# Nanobody design against the TIR domain of Drosophila Toll-like receptor 7

The target is the TIR domain of Toll-like receptor 7 from Drosophila melanogaster.

Target sequence: KLYDAVLLHSAKDSEFVCQHLAAQLETGRPPLRVCLQHRDLAHDATHYQLLEATRVSRRVVILLTRNFLQTEWARCELRRSVHDALRGRPQKLVIIEEPEVAFEAESDIELLPYLKTSAVHRIRRSDRHFWEKLRYAL

Starting nanobody, numbered sequentially along the chain: QVQLQESGGGLVQAGGSLRLSCAASGTTLIDSLAGWYRQAPGKEREFVATIDDDGSTHYADSVKGRFTISRDNAKNTVYLQMNSLKPEDTAVYYCAVRLESEGNKNYWGQGTQVTVSS

Structure prediction before any mutation:
Amino acid sequence: KLYDAVLLHSAKDSEFVCQHLAAQLETGRPPLRVCLQHRDLAHDATHYQLLEATRVSRRVVILLTRNFLQTEWARCELRRSVHDALRGRPQKLVIIEEPEVAFEAESDIELLPYLKTSAVHRIRRSDRHFWEKLRYAL
Amino acid sequence: QVQLQESGGGLVQAGGSLRLSCAASGTTLIDSLAGWYRQAPGKEREFVATIDDDGSTHYADSVKGRFTISRDNAKNTVYLQMNSLKPEDTAVYYCAVRLESEGNKNYWGQGTQVTVSS
Repeated sequence: KLYDAVLLHSAKDSEFVCQHLAAQLETGRPPLRVCLQHRDLAHDATHYQLLEATRVSRRVVILLTRNFLQTEWARCELRRSVHDALRGRPQKLVIIEEPEVAFEAESDIELLPYLKTSAVHRIRRSDRHFWEKLRYAL
Repeated sequence: QVQLQESGGGLVQAGGSLRLSCAASGTTLIDSLAGWYRQAPGKEREFVATIDDDGSTHYADSVKGRFTISRDNAKNTVYLQMNSLKPEDTAVYYCAVRLESEGNKNYWGQGTQVTVSS
């Protein structure tokens, strides 16, 4: 695989993703190869570009924030790419949950199947063991 | 049958304090994630605070330093201590619990009204 993970996130969360999340993963032990949606792919990446990034990545990571639900998850192309990438392989998905959406994300009918399956790693960003759990899931 | 019952709401003057309680029945809160949300009339439901099974807490920026979430597993209860209340804290407050032992199923309480008068 070209990447250990492709990280899907809202452009509004890019500062956190680049400065904290990706920095820790790419410089940690061992360093991980991370494809960031808004750093490494075109701004409005097409279904094909998103699907290709997921194919060359071992894991698909979603930073699940209110921003993500309101922007990226509202895009039909992104939802389609995620569903296609995970068909028959829900264990490929890792969800990083922000506290603001921990209880409300289950009202989204297209996310709910992934949130209810034990095969999908759901890691709360507020967890005191967040980095250990994230590296274990990747 | 799992049920969550909030209590402790009411009318309070600005600058005052209230303590909300969320009592669980039909389950234990051991190994659960618990939280509080609120909804003012005509507005979307808003995150307030969460507490993990290991005691880790997180707060919305609007309530940091004023509100404290806590849990007492022996009493099967989650608390929200609200200090320095403001009129903008007026809302229905909802307790939520996620039970990992039941496949990460979420449960919500019926809500308790908090009204902060100026």

Every structure and binding outcome here is a computer prediction, and none has been measured.

Step 1. According to the prediction, Leu33Met/Arg98Thr binds worse than the starting design, our first baseline. In that baseline, Leu33 in the binder's CDR1 lies against the target's Phe103 and Arg124. Arg98, in CDR3, forms a salt bridge with target Glu97, hydrogen-bonds to the backbone of target Ala102 and leans on the same phenylalanine. The variant has no reliable placement, perhaps because a short, neutral threonine cannot take over these contacts.

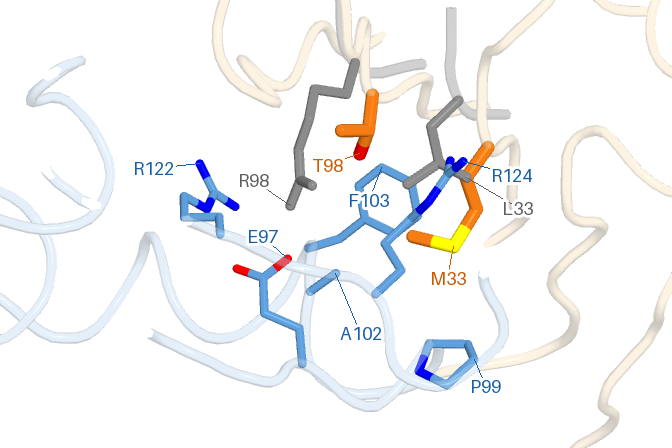
Leu33Met/Arg98Thr, with old side chains gray, new ones orange and target residues, including Glu97, Phe103 and Arg124, blue. Each close-up shows one of several predicted models, with close polar atoms joined by dashes; the text follows the consensus of the predictions, so the two can differ.

Step 2. Grafting Gly35Pro/Gly55Ala/Ala96Tyr/Arg98Tyr onto the baseline loosens its predicted grip, and no clear complex emerges. The binder's Ala96 and Arg98 both rest on target Phe103, with binder Gly35 just within reach. Two tyrosines may crowd that ring, and proline could strain the binder's backbone.

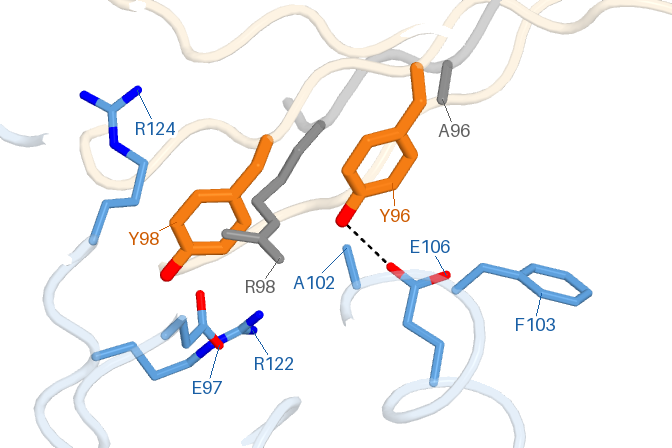
Arg98Tyr/Ala96Tyr near target Glu97, Phe103 and Arg124.

Step 3. For Ala96Asn/Arg98Tyr, the computed binding verdict is unfavorable. The model cannot settle on an orientation. The salt bridge to target Glu97 is again impossible, and a polar amide replaces the methyl group beside target Phe103. Either could be responsible.

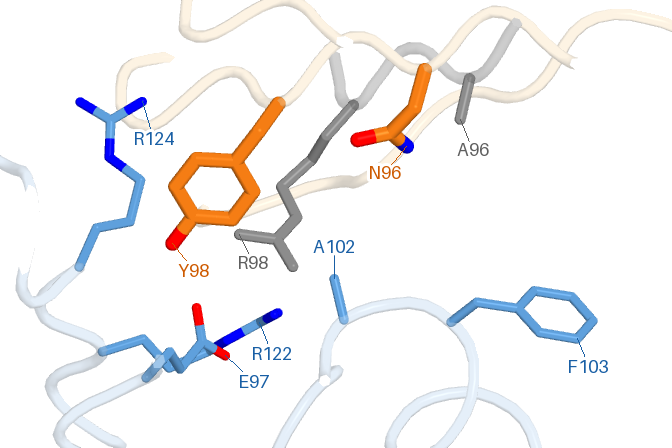
Arg98Tyr/Ala96Asn near target Glu97, Ala102 and Phe103.

Step 4. The change is Leu33Thr/Asp52Thr/Gly55Tyr/Asn106Asp, and the predicted hold is looser, with no dependable structure. Replacing Asp52 in CDR2 removes a salt bridge to target Arg124. Binder Asn106 hydrogen-bonds to target Glu106, so an aspartate there would plausibly be repelled. The starting design remains our baseline.

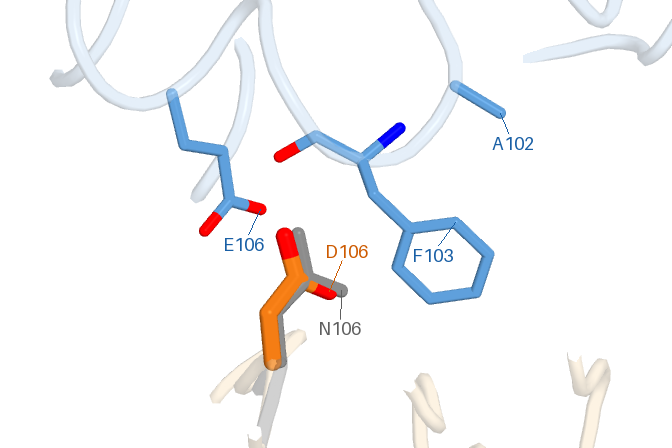
Asn106Asp, laid onto the baseline's pose, beside target Ala102, Phe103 and Glu106.

Step 5. Under Leu33Ile/Arg98Gln, predicted binding is improved. Ile33 keeps leucine's contacts and also reaches the target's Pro99 and Ala102. Gln98 gives up the salt bridge but stays on target Phe103 and hydrogen-bonds to target Arg124. The old arginine sits close to the target's Arg122 and Arg124, so glutamine may relieve repulsion. Neutrality alone seems insufficient, given the threonine and tyrosine variants, and we cannot separate glutamine's effect from isoleucine's. Elsewhere, binder Asp31 gains a backbone hydrogen bond to target Arg124, binder Asp52 loses its salt bridge, and the framework's Tyr37 and Phe47 let go of target Glu100. This becomes the baseline.

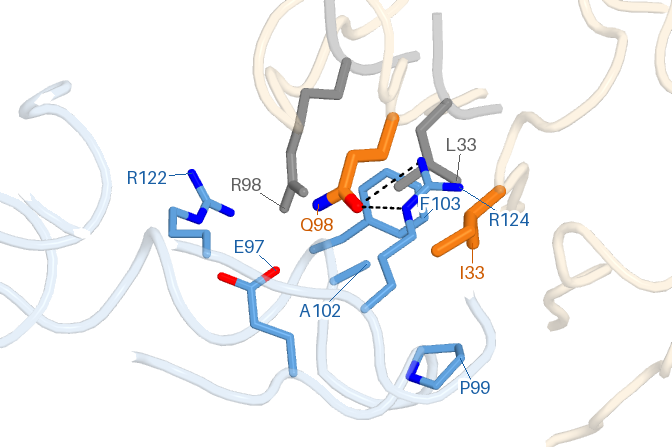
Arg98Gln/Leu33Ile among target Pro99, Ala102, Phe103 and Arg124.

Step 6. Modeling suggests that, upon Ile33Leu/Ala34Met/Gln98Arg/Asn104Gly, the binder loses a great deal of affinity. It has no well-defined position on the target. Undoing both previous replacements is a likely cause, though glycine may also slacken CDR3 where Asn104 makes a backbone hydrogen bond to target Arg122.

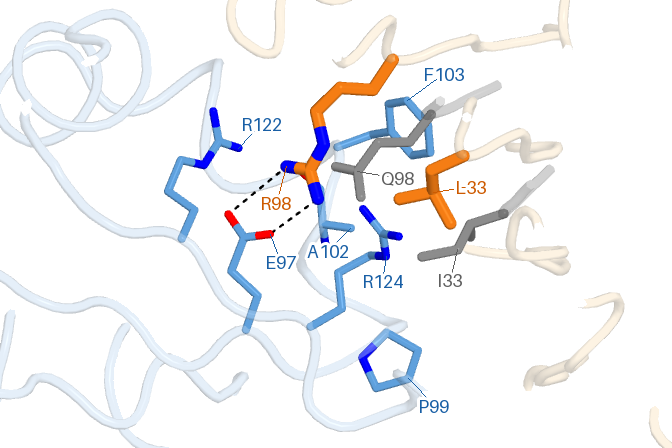
Gln98Arg/Ile33Leu among target Phe103, Arg122 and Arg124.

Step 7. The Leu99Ile/Gly103Tyr variant is predicted to bind far worse than the baseline. The original CDR3 residues only graze the target, Leu99 at target Arg124 and Gly103 at target Arg122. With no trustworthy structure for the variant, these faint contacts do not explain the loss.

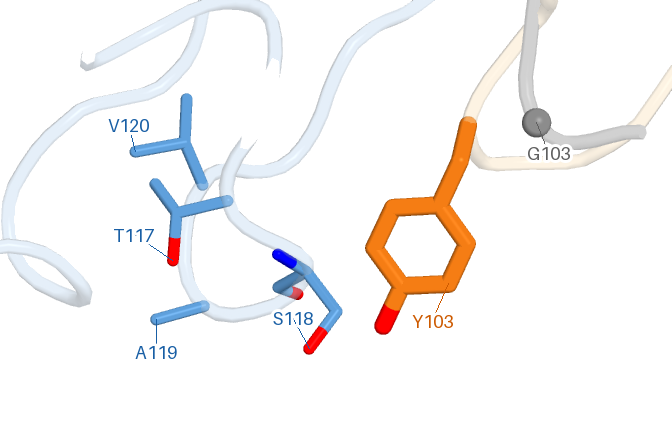
Gly103Tyr, laid onto the baseline's pose, beside target Thr117, Ser118 and Val120.

Step 8. Adding Asp31Val/Thr50Lys/Asp53Tyr/Asn106Val greatly loosens the modeled grip and leaves the docking uncertain. In the baseline, the binder's Asp31 and Asp53 form salt bridges with the target's Arg128 and Arg124, respectively, while binder Asn106 hydrogen-bonds to target Ala102 and Glu106. Stripping these polar groups and putting lysine beside target Phe103 probably suits this surface poorly.

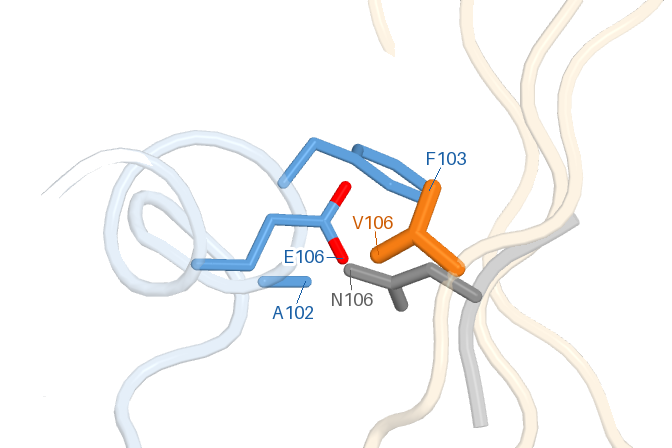
Asn106Val, laid onto the baseline's pose, beside target Ala102, Phe103 and Glu106.

Step 9. Looking at Ala34Met/Asp53Ser/Gln98Lys/Asn104Gly, the predicted verdict is strongly unfavorable. The nanobody docks differently. Ser53 has no lasting contact, and Lys98 pairs with the target's Asp108 and Glu110 instead of meeting its Phe103 and Arg124. Losing an acid and gaining a base may make the original, arginine-rich site less welcoming.

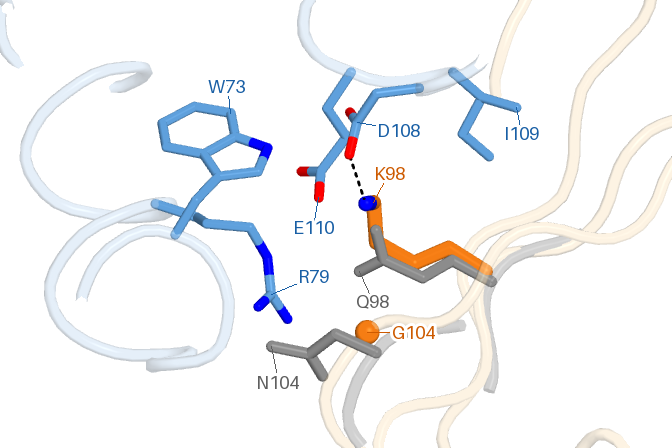
Gln98Lys/Asn104Gly, with the old binder laid onto the new pose, near target Arg79, Asp108 and Glu110.

Step 10. With Gln98Leu/Asn104Pro, the computed hold is much looser, and no convincing arrangement appears. Leucine cannot reproduce glutamine's side-chain hydrogen bond to target Arg124, and proline may distort the backbone that meets target Arg122.

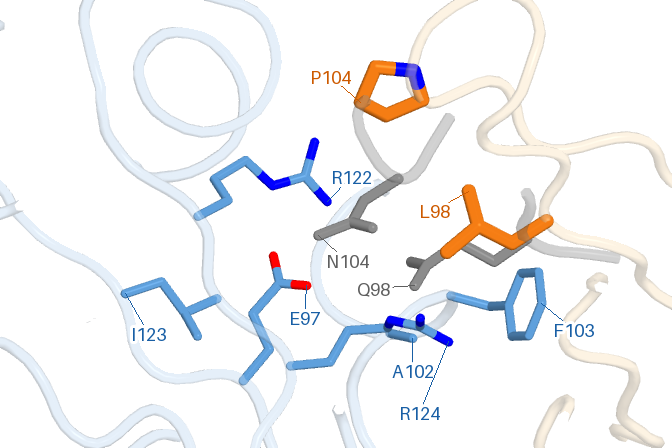
Gln98Leu/Asn104Pro near target Phe103, Arg122 and Arg124.

Step 11. Predicted binding under Ile30Ser/Ile33Leu is severely impaired, with the binder's position unresolved. Binder Ile30 makes no consistent contact, whereas Ile33 touches the target's Pro99, Ala102, Phe103 and Arg124. That makes position 33 the likelier cause and suggests that side-chain branching matters, although serine could also reshape the loop. We keep the step 5 baseline.

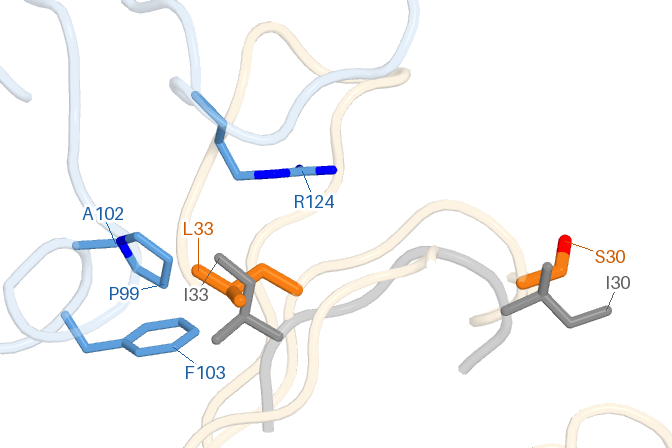
Ile33Leu/Ile30Ser with target Pro99, Ala102, Phe103 and Arg124.

Step 12. Modeling suggests that, upon Asp52Ala/Leu99Ile/Gly103Tyr/Asn104Tyr, the binder gains affinity. Its Tyr103 now lies against the target's Lys116, Thr117, Ser118 and Arg122, and hydrogen-bonds to the target backbone at Thr117 and Val120. Its Tyr104 bonds to the backbone of target Arg122 and rests against that residue and target Arg124, a good setting for an aromatic ring. The binder's Ala52 and Ile99 keep their predecessors' contacts. Notice that Leu99Ile/Gly103Tyr fares badly alone in step 7, so something here rescues it, and the contacts point toward Tyr104. All four replacements enter the baseline.

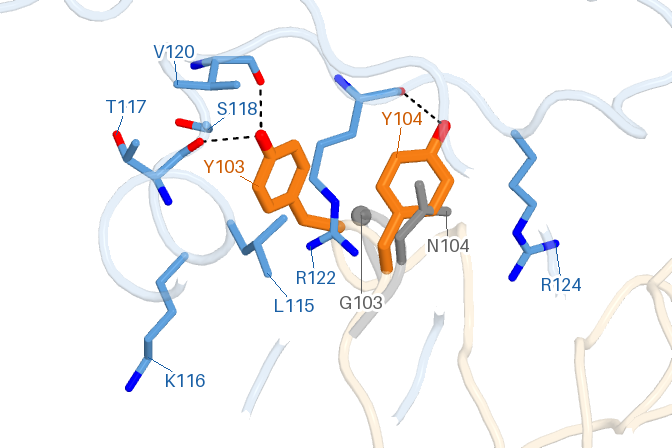
Gly103Tyr/Asn104Tyr among target Thr117, Ser118, Arg122 and Arg124.

Step 13. According to the prediction, Ile33Leu/Tyr104Gln binds far worse than the baseline. Leu33 misses target Ala102, and Gln104 only brushes target Arg122, losing the tyrosine's packing and hydrogen bond. Binder Tyr103 also releases target Thr117, and binder Tyr37 loses its hydrogen bond to target Glu104. Both replacements may contribute.

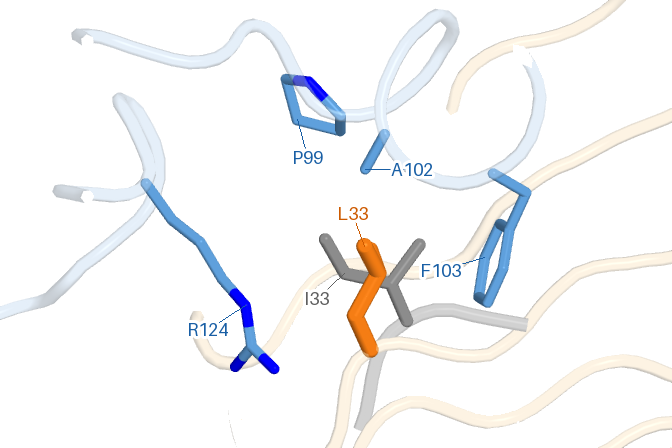
Ile33Leu beside target Pro99, Ala102, Phe103 and Arg124.

Step 14. Grafting Asp54Gln/Val97Tyr onto the baseline sharply loosens its expected grip. Locally, little changes: binder residue 54 still touches target Ser126, and binder residue 97 still skims target Phe103. Binder Tyr104 gains contact with target Ile123, while the links to target Thr117 and Glu104 disappear again. An indirect shift is possible, but the contacts hardly account for so large a loss.

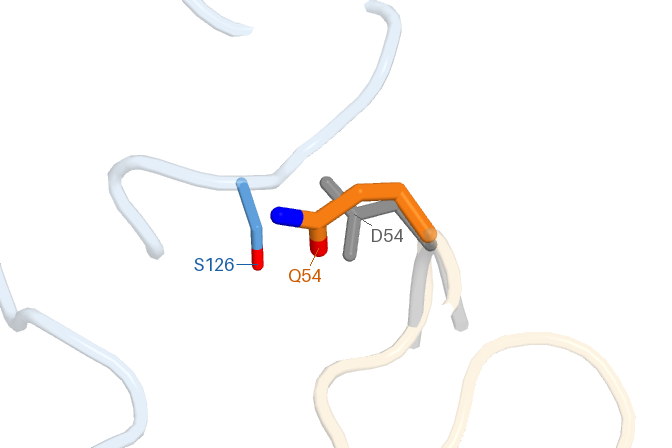
Asp54Gln beside target Ser126.

Step 15. For Ser32Gln/His58Ser, the computed binding verdict is favorable. In CDR1, Ser32 scarcely reaches target Arg124, whereas the longer glutamine hydrogen-bonds to it. In CDR2, Ser58 hydrogen-bonds to target Glu100, which histidine merely rests against. Either new bond could explain the gain, and both replacements join the baseline.

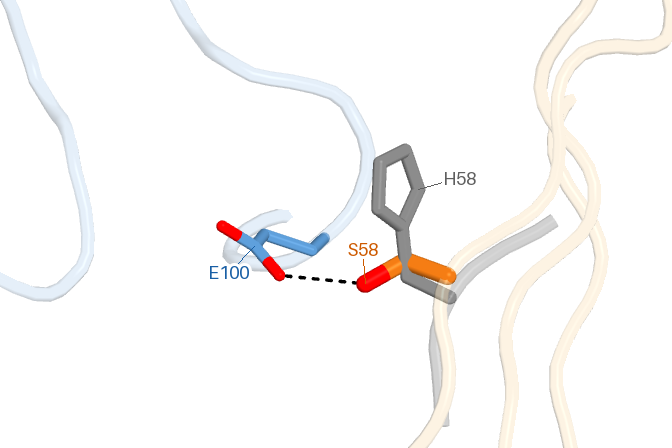
His58Ser beside target Glu100.

Step 16. The change is Ala96Leu/Tyr104Trp, and the predicted hold is far looser, without a credible bound structure. Both side chains grow. Leucine may overfill the space against target Phe103, while tryptophan lacks tyrosine's hydroxyl and may fit poorly against the target's Arg122 and Arg124.

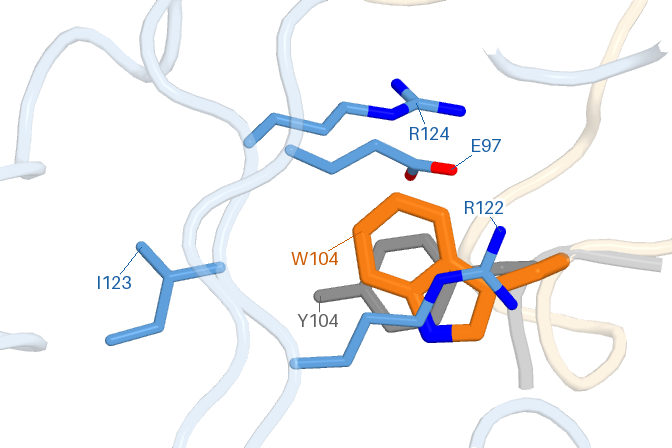
Tyr104Trp near target Glu97, Arg122 and Arg124.

Step 17. Under Ser58Met/Glu100Leu/Tyr103Asp/Tyr104Phe, modeled binding is heavily impaired, and the placement is uncertain. The binder's own Glu100 forms salt bridges with target Arg124 and Lys133, which leucine cannot make. Also gone are the hydroxyls of binder Ser58 and Tyr104, and the ring of binder Tyr103, which in this baseline rests only on target Ser118. Lost polar contacts are a plausible cause, but we cannot single one out.

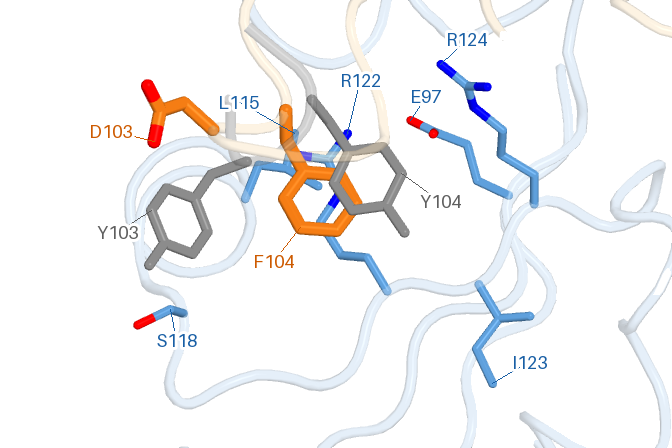
Tyr104Phe/Tyr103Asp, laid onto the baseline's pose, near target Ser118, Arg122 and Arg124.

Step 18. Modeling suggests that, upon Ile33Leu/Asp53Ser/Tyr104Leu/Asn106Lys, the binder loses much of its affinity. No clear binding mode remains. Each replacement disturbs an established contact: Ile33 with target Phe103, Asp53 with target Arg124, Tyr104 with target Arg122, and Asn106 with target Glu106. Lysine could in principle pair with that glutamate, but any benefit appears to be outweighed.

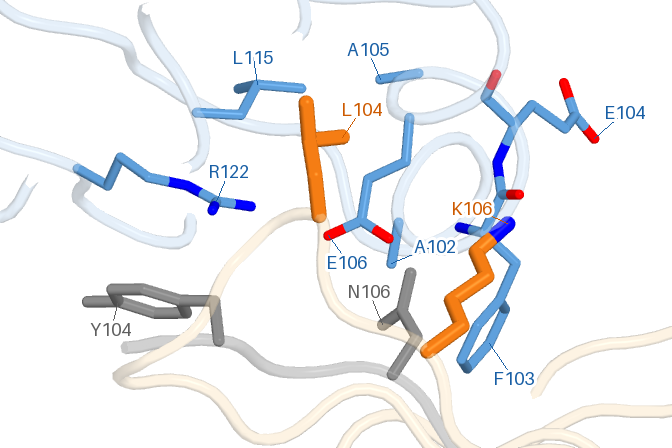
Tyr104Leu/Asn106Lys, laid onto the baseline's pose, near target Phe103, Glu106 and Arg122.

The best design overall comes from step 15 and carries Ser32Gln/Leu33Ile/Asp52Ala/His58Ser/Arg98Gln/Leu99Ile/Gly103Tyr/Asn104Tyr. It is predicted to bind far better than the start, with a confidently modeled interface.

Final sequence: QVQLQESGGGLVQAGGSLRLSCAASGTTLIDQIAGWYRQAPGKEREFVATIADDGSTSYADSVKGRFTISRDNAKNTVYLQMNSLKPEDTAVYYCAVQIESEYYKNYWGQGTQVTVSS

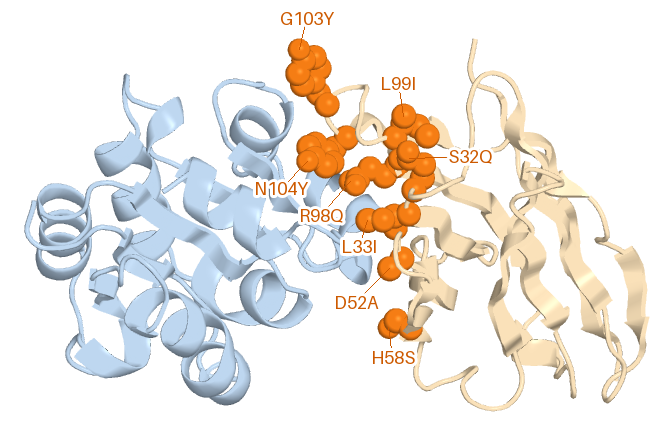
The whole final complex, with the target pale blue, the binder pale orange and side chains that differ from the start as orange spheres.

So what does this target want? Since the replacements come in groups, each preference is an inference. The predictions favor a snug seat for the target's Phe103, built from the binder's Ile33, Tyr37, Ala96, Gln98, Asn106 and Trp108. Within that seat, they favor a beta-branched hydrophobic residue at 33, a small one at 96 and neutral, hydrogen-bonding amides at 98 and 106.

For the target's basic patch of Arg122, Arg124, Arg128 and Lys133, they favor binder acids at 31, 53 and 100, glutamine at 32 and tyrosine at 104. Tyrosine at binder position 103 appears in improved designs only alongside Tyr104, and a serine at 58 suits the target's Glu100. They argue against leucine at binder position 33, bulk at 96, positive charge at 98, and removing the polar groups that meet the target's arginines.